User: The target is glutathione-dependent formaldehyde-activating enzyme from Rhodobacterales.

Target sequence: MTGGCLCGAVRFILHQRPDHIDVCHCSMCRKFSGGIELGVDADPDQIEWRGEENIQIYKSSDWAERSFCRICGSGLFWCTSGKLGDGEGFFGLCAGALDDLGDLKLTNEIYIDHKPAGYAFAGETEKKTQAEAEAIFAKPTDGGHQ

Starting binder: GEEIRRVEAQIREVYRGIRETRLKIKILLAMMAMDTGSPPVEEKKEMVRELQAELRALYRELRRLEARLRELQQ

Modelled complex:
């Protein structure tokens, strides 16, 4: 699959076939995307970049980076960095950077209770509120489900 | 045949593991960004490192299975 920024200064080839689109409604994702964060999971070892000198990095914390084209502002990816890994990190590709999303489906929406009431996606998704998502890391209970 | 179907089932299982692992990482990172306080941030970071190692192993297994499937389909 191919992709890049609006102006063409940054291009990539993704040698992986993503199988779904993730949605996050948290406030940081909203501010980064300017709307709704739609992400595609990508192995950073399967992506080939062109025009890397035009990738602007914003260090949003000592453990995360966000990236966009320095020329046109198009969002590209975000990743973990610094204190979270010895060169291995979580990598999320902005879905809008792909040239053709094909028939990829939205499968899950996290922090749904943070979504403004004025819009919704039409299709079926697994939805988690903040409490539901965070309960994954809660202490086990009798008869428990994790 | 039978080997191809077995490998295809293994690939689907690895994709499921990837999705689950990445979802956990995304949630932990969102918890850190919103500074929820529980579990402690250093514990969350350690959980993310462990999940990232698991994710890398799943990507390696996926590449191995995909190469095997291509070999069987020649």
């Amino acid at each position: 699959m191919t992709g890049g920024c609006l102006c063409g200064a940054v291009r990539f080839i993704l040698h992986q076939r993503p199988d779904h689109i993730d949605v996050c409604h948290c406030s940081m994702c909203r501010k980064f995307s300017g709307g709704i964060e739609l992400g595609v999971d990508a192995d950073p070892d399967q992506i080939e970049w062109r025009g890397e000198e035009n990738i602007q990095i914003y260090k949003s914390s000592d453990w995360a980076e966000r990236s966009f084209c320095r020329i046109c502002g198009s969002g590209l990816f975000w990743c973990t960095s610094g204190k979270l890994g010895d060169g291995e990190g979580f990598f999320g590709l902005c879905a809008g950077a792909l040239d053709d999303l094909g028939d990829l489906k939205l499968t899950n929406e996290i922090y749904i209770d943070h979504k403004p009431a004025g819009y919704a996606f039409a299709g079926e998704t697994e939805k988690k509120t903040q409490a539901e998502a965070e309960a994954i890391f809660a202490k086990p209970t009798d008869g428990g489900h994790q | 045949g039978e080997e191809i179907r077995r490998v295809e089932a293994q690939i689907r299982e690895v994709y499921r593991g990837i999705r689950e692992t990445r979802l956990k990482i995304k949630i932990l990172l969102a918890m850190m960004a919103m500074d929820t306080g529980s579990p402690p941030v250093e514990e969350k970071k350690e959980m993310v490192r462990e999940l990232q190692a698991e994710l890398r192993a799943l990507y390696r297994e996926l590449r191995r299975l995909e190469a095997r499937l291509r070999e069987l389909q020649q």

Advisor: All structures and outcomes here are computed predictions, not measurements.

User: What happens with binder mutations Met31 to Arg and Met32 to Ile?

Advisor: Predicted affinity falls, so the parent sequence stays. Met31 originally lies against target Glu134 and Phe137, and Met32 against Trp63. Charge or branching may fit these aromatic surfaces poorly, but the mutant has no reliable modelled placement to confirm this.

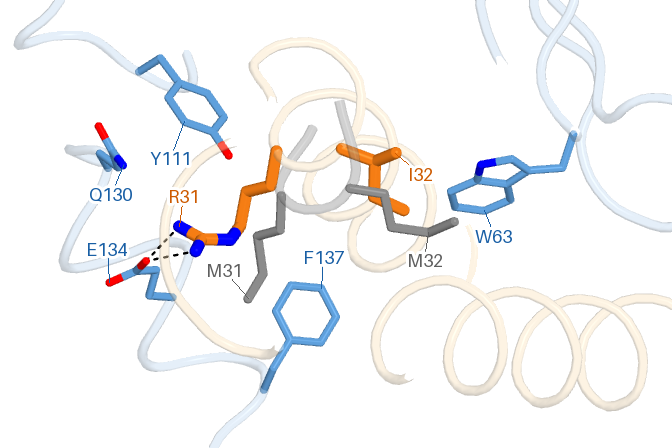
Met31 to Arg and Met32 to Ile, with old side chains gray, new ones orange and target residues, including Trp63 and Phe137, blue. Dashes in these pictures mark polar contacts in a single prediction; the text follows the consensus of the predictions, so the two can differ.

User: What about Ile25 to Val with Arg63 to Ala?

Advisor: Predicted affinity holds steady, and neither is kept. Valine still covers target Phe90, while alanine gives up a salt bridge to target Asp43, suggesting that this bridge contributes little.

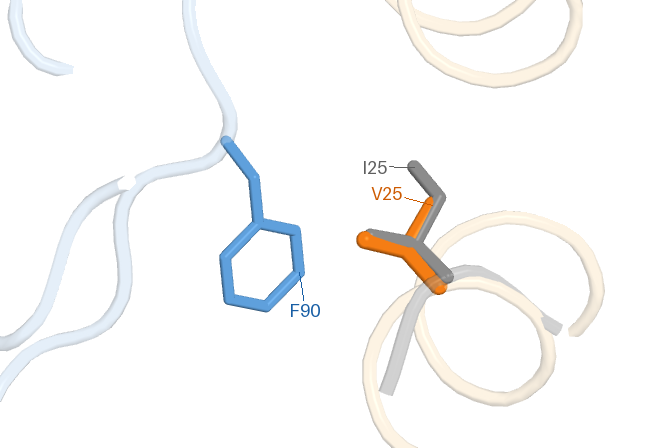
Ile25 to Val beside target Phe90.

User: And Arg22 to Trp with Met34 to Val?

Advisor: The design is expected to bind about equally well, so the parent sequence stands. Trp22 trades a salt bridge with target Asp41 for wider packing that includes Trp78 and Phe91. Val34 loses methionine's contact with target Tyr111. Gains and losses may cancel.

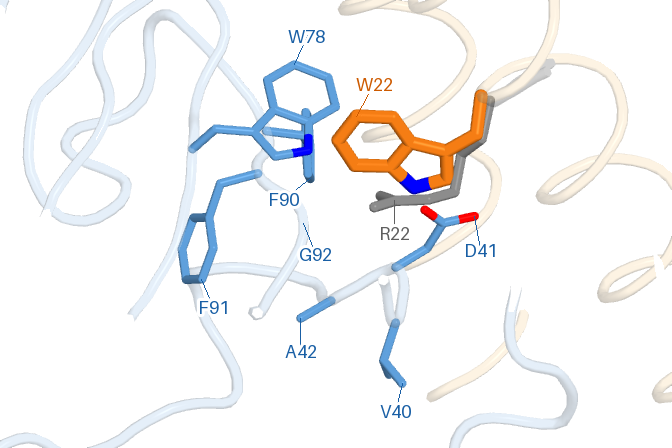
Arg22 to Trp among target Asp41, Trp78, Phe90 and Phe91.

User: How do Lys26 to Tyr, Ile27 to Leu, Leu28 to Phe and Arg49 to Leu fare?

Advisor: They are predicted to destabilize the complex and are dropped. In the parent sequence, Lys26 pairs with target Asp22, Ile27 and Leu28 meet target Phe137, and Arg49 touches target Leu84. Lost charge pairing or altered shape could be responsible, but the new arrangement is too uncertain to tell.

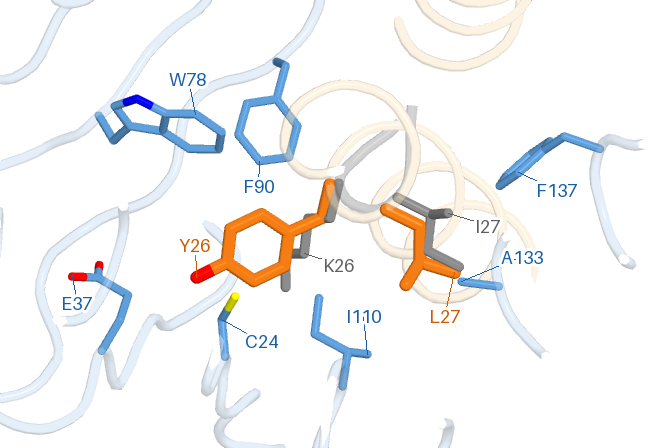
Ile27 to Leu and Lys26 to Tyr near target Phe90, Ile110 and Phe137.

User: What do Ala30 to Leu and Thr36 to Lys do?

Advisor: Predicted affinity rises, and this becomes the parent sequence. Alanine touches only target Tyr111, whereas leucine also reaches Cys26 and Met28. Binder residue 36 just grazes the target either way. Fuller hydrophobic packing is the likely explanation, although neither mutation is tested alone.

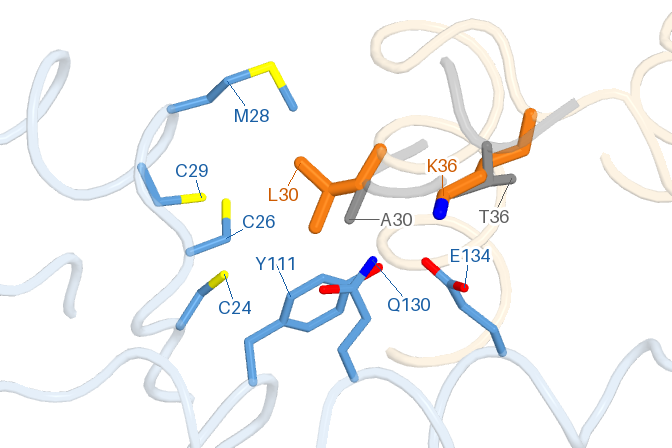
Ala30 to Leu and Thr36 to Lys with target Cys26, Met28, Tyr111 and Glu134.

User: What about Lys36 back to Thr, with Glu66 to Arg?

Advisor: This pair is predicted to stabilize the complex, and both carry forward. Thr36, in the binder's loop, now hydrogen bonds to target Glu134, which lysine only brushes. Arg66 skims target His15, Gln16 and Arg17, where glutamate has no lasting contact. Either change could contribute.

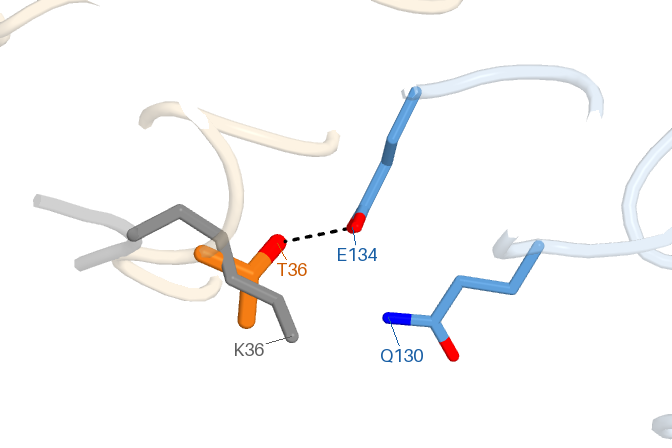
Lys36 to Thr near target Gln130 and Glu134.

User: And Arg22 to Ala, Leu23 to Glu, Ala33 to Asp and Lys45 to Ala?

Advisor: This design is expected to be a stronger binder and becomes the parent sequence. Glu23 keeps leucine's contact with target Ile110 while adding a hydrogen bond to Asn108 and a salt bridge to Lys128. Asp33 stays against target Met28 and adds a hydrogen bond to Ser61.

Ala22 surrenders arginine's bridge to target Asp22, but binder Lys26 now pairs with both target Asp22 and Asp41. Ala45 keeps target Trp63 and loses Leu84. Better polar pairing plausibly explains the gain, with credit belonging to the group.

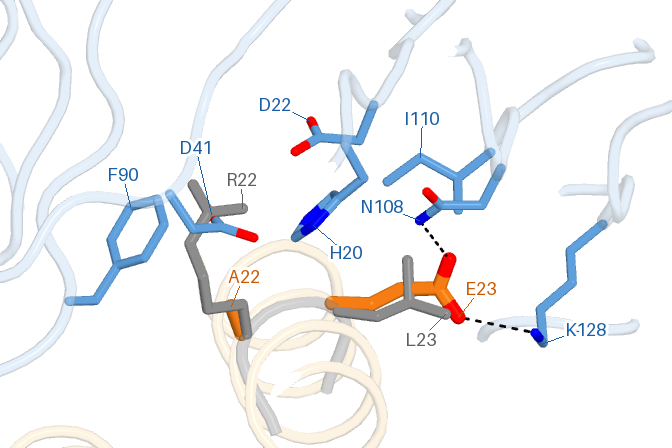
Arg22 to Ala and Leu23 to Glu near target Asp22, Asp41, Asn108 and Lys128.

User: What follows from Glu23 to Tyr and Ile27 to Trp?

Advisor: Little changes in predicted affinity, and neither is adopted. Trp27 spreads over more of the target, including Tyr111 and Gln130. Tyr23 rests against target Asn108 and Lys128 without glutamate's polar bonds, so the extra packing may merely offset their loss.

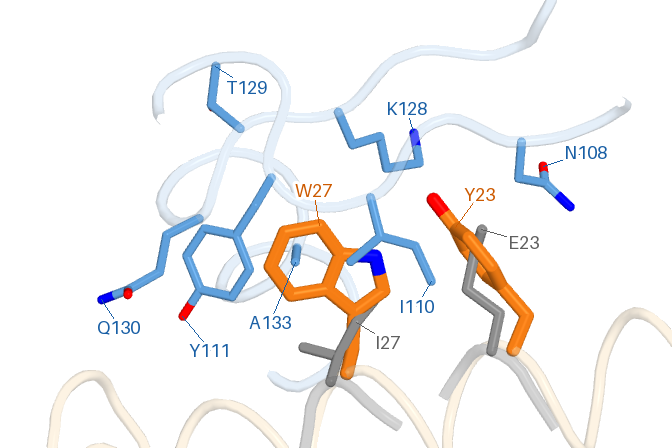
Ile27 to Trp and Glu23 to Tyr beside target Asn108, Ile110, Tyr111 and Lys128.

User: How about Arg19 to Leu, Asp33 to Gln, Thr36 to Val and Leu55 to Thr?

Advisor: A weaker binder is expected, so the parent sequence remains. Leu19 loses the salt bridge to target Glu126, and Val36 lacks the hydroxyl that bonds to target Glu134. Gln33 bonds to the backbone of target Ser60 in place of Ser61, while Thr55 loses target Phe90. Any of these could matter.

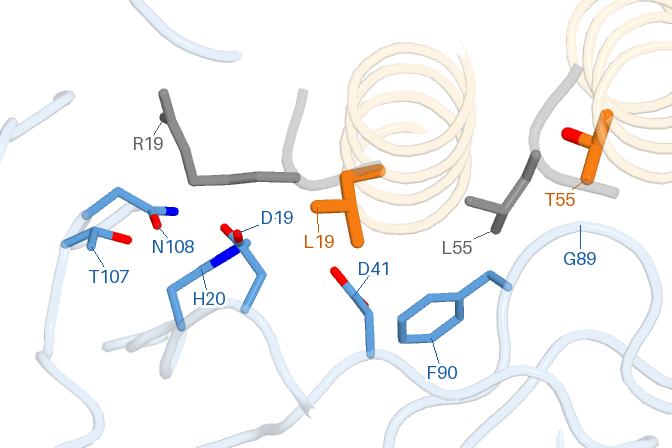
Arg19 to Leu and Leu55 to Thr near target His20, Gly89 and Phe90.

User: And Leu28 to Phe with Leu30 to Asp?

Advisor: Predicted affinity falls, and both are discarded. Phe28 meets target Phe137 as leucine does, but Asp30 loses target Cys26 and Trp78. Binder Lys26 also exchanges its aspartate partners for target Glu37. A carboxylate in this hydrophobic patch probably pays a price for shedding water.

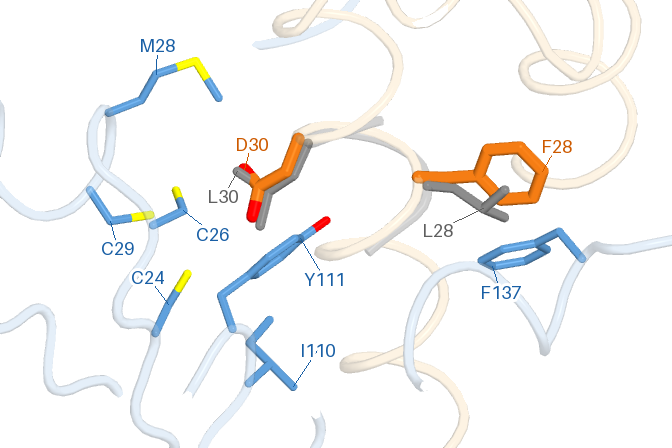
Leu30 to Asp and Leu28 to Phe with target Cys26, Met28, Tyr111 and Phe137.

User: What about Ala22 to Asn and Asp33 to Leu?

Advisor: Together they are predicted to destabilize the complex and are not kept. Asn22 adds contact with target Phe90. Leu33 still touches target Met28 but cannot hydrogen bond to Ser61, and binder Thr36 loses its bond to target Glu134. The polar losses may outweigh the added packing.

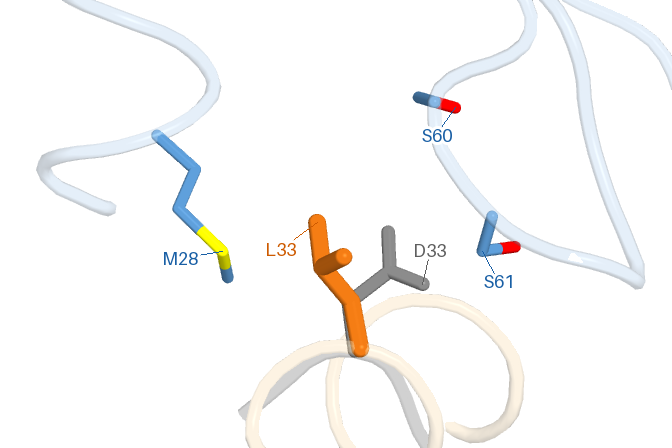
Asp33 to Leu beside target Met28, Ser60 and Ser61.

User: How do Glu23 to Asp and Ile25 to Met compare?

Advisor: Predicted affinity falls, leaving the parent sequence in place. Asp23 retains the bond to target Asn108 but loses Ile110 and the Lys128 salt bridge. Met25 keeps target Phe90 and adds Gly89. Aspartate seems too short despite carrying the same charge, though methionine may share responsibility.

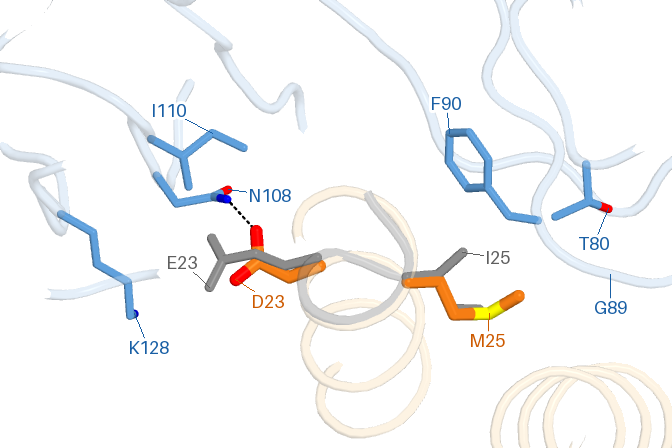
Glu23 to Asp and Ile25 to Met near target Phe90, Asn108, Ile110 and Lys128.

User: What happens with Ile25 to Ala, Leu28 to Gly, Leu62 to Lys and Arg66 to Asn?

Advisor: The design is expected to be a much weaker binder and is set aside. Ala25 and Gly28 scarcely reach target Phe90 and Phe137, which the larger residues cover, and Asn66 loses target Arg17. Lys62 gains a salt bridge to target Asp41, but binder Lys26 loses its own. Uncovering both aromatic rings is probably costly, and glycine may also loosen the helix.

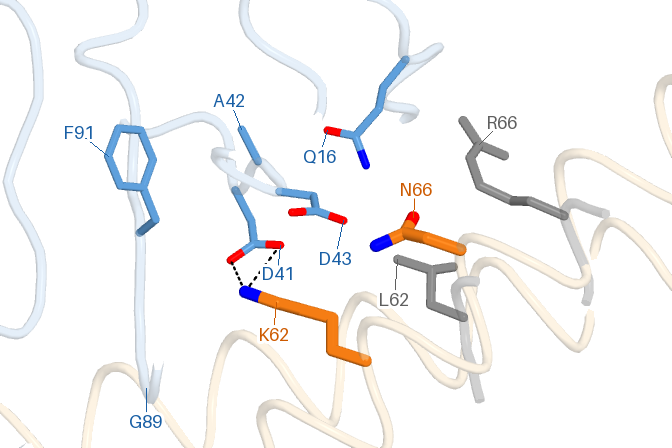
Leu62 to Lys and Arg66 to Asn near target Gln16, Asp41 and Asp43, with the old binder overlaid on the new pose.

User: And Glu42 to Tyr with Arg63 to Gly?

Advisor: The complex is predicted to be about as stable, and neither carries forward. Glu42 only brushes target Trp63, and tyrosine finds no consistent partner. Gly63 loses target Asp43 and Gln46, again suggesting that the salt bridge there is dispensable.

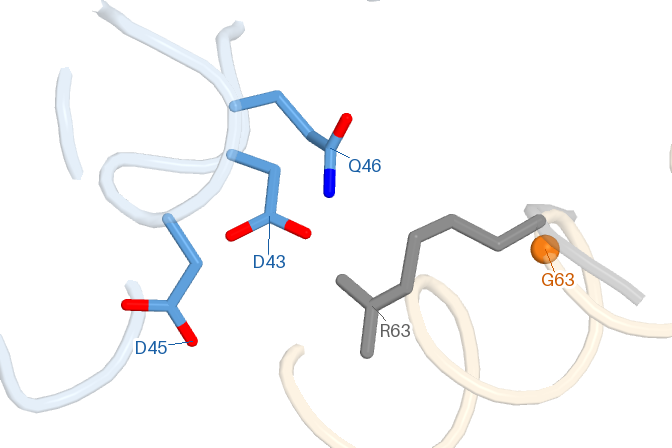
Arg63 to Gly near target Asp43 and Gln46.

User: What about Lys24 to Met with Arg63 to Lys?

Advisor: Predicted affinity is essentially unchanged, so the parent sequence stays. Met24 lies against target Phe137 as lysine does, perhaps because both offer a flexible nonpolar stretch. Lys63 keeps target Gln46 without bridging to Asp43.

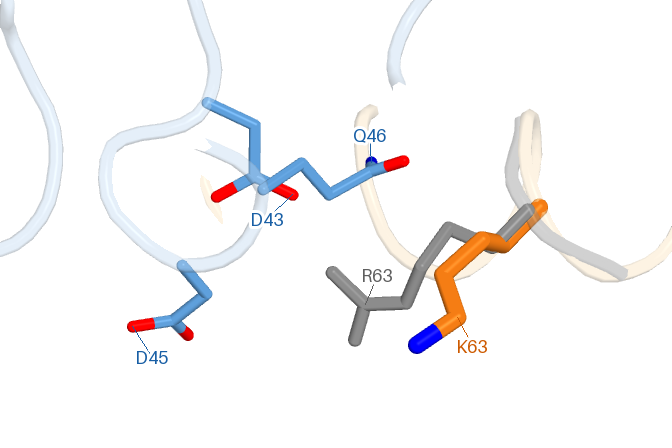
Arg63 to Lys near target Asp43 and Gln46.

User: How do Lys24 to Arg, Glu42 to Arg, Val48 to Arg and Leu55 to Asn fare?

Advisor: Predicted affinity falls sharply, and none is kept. Arg24 shifts from target Phe137 to Ile136, Arg48 shifts from target Leu84 to Trp63, and Arg42 has no stable partner. Asn55 replaces packing against target Gly89 and Phe90 with a hydrogen bond to the Gly89 backbone. Binder Gln52 also loses its bond to target Thr80. Polar replacements likely disrupt the second helix's hydrophobic fit.

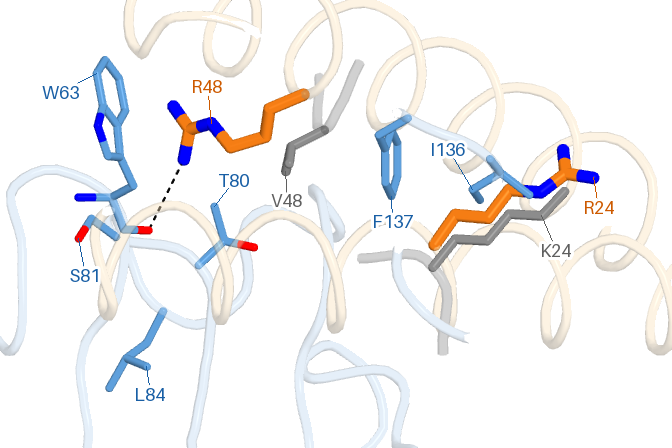
Val48 to Arg and Lys24 to Arg near target Trp63, Leu84, Ile136 and Phe137.

User: Which design is best overall?

Advisor: It is the one carrying Arg22 to Ala, Leu23 to Glu, Ala30 to Leu, Ala33 to Asp, Lys45 to Ala and Glu66 to Arg. It is expected to be a far stronger binder than the start, and its interface is modelled with confidence.

Final binder: GEEIRRVEAQIREVYRGIRETAEKIKILLLMMDMDTGSPPVEEKAEMVRELQAELRALYRELRRLRARLRELQQ

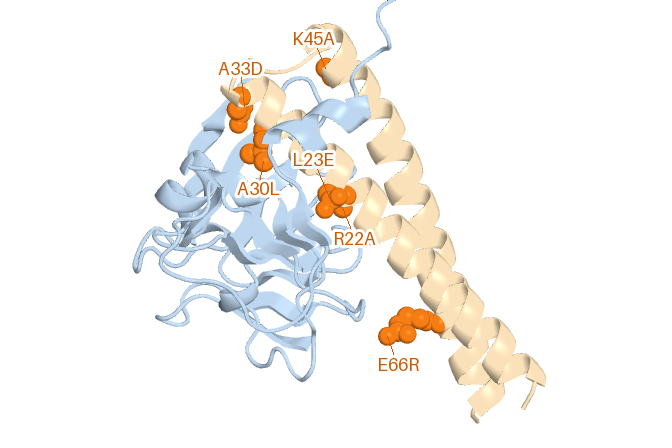
The whole final complex, with the target pale blue, the binder pale orange and side chains that differ from the start as orange spheres.

User: What does this target want from a binder?

Advisor: The predictions favor hydrophobic packing supported by polar side chains that reach their partners, although grouped mutations make individual roles inferences. On the binder's first helix, that means Ile25 or valine against target Phe90, Ile27, Leu28 and Met31 around target Phe137, and Leu30 against target Cys26, Met28, Trp78 and Tyr111. On the second, nonpolar Val48 and Leu55 cover target Leu84 and Phe90.

The favored polar pairs, binder first, are Arg19 with Glu126, Glu23 with Asn108 and Lys128, Lys26 with Asp22 and Asp41, Asp33 with Ser61, Thr36 with Glu134, and Gln52 with Thr80. Alanine suffices at binder positions 22 and 45, and position 63 appears tolerant.

The predictions argue against stripping the side chains from binder positions 25 and 28, putting charged or polar groups at 30, 48 or 55, shortening Glu23, or removing the hydrogen bonding groups at 33 and 36.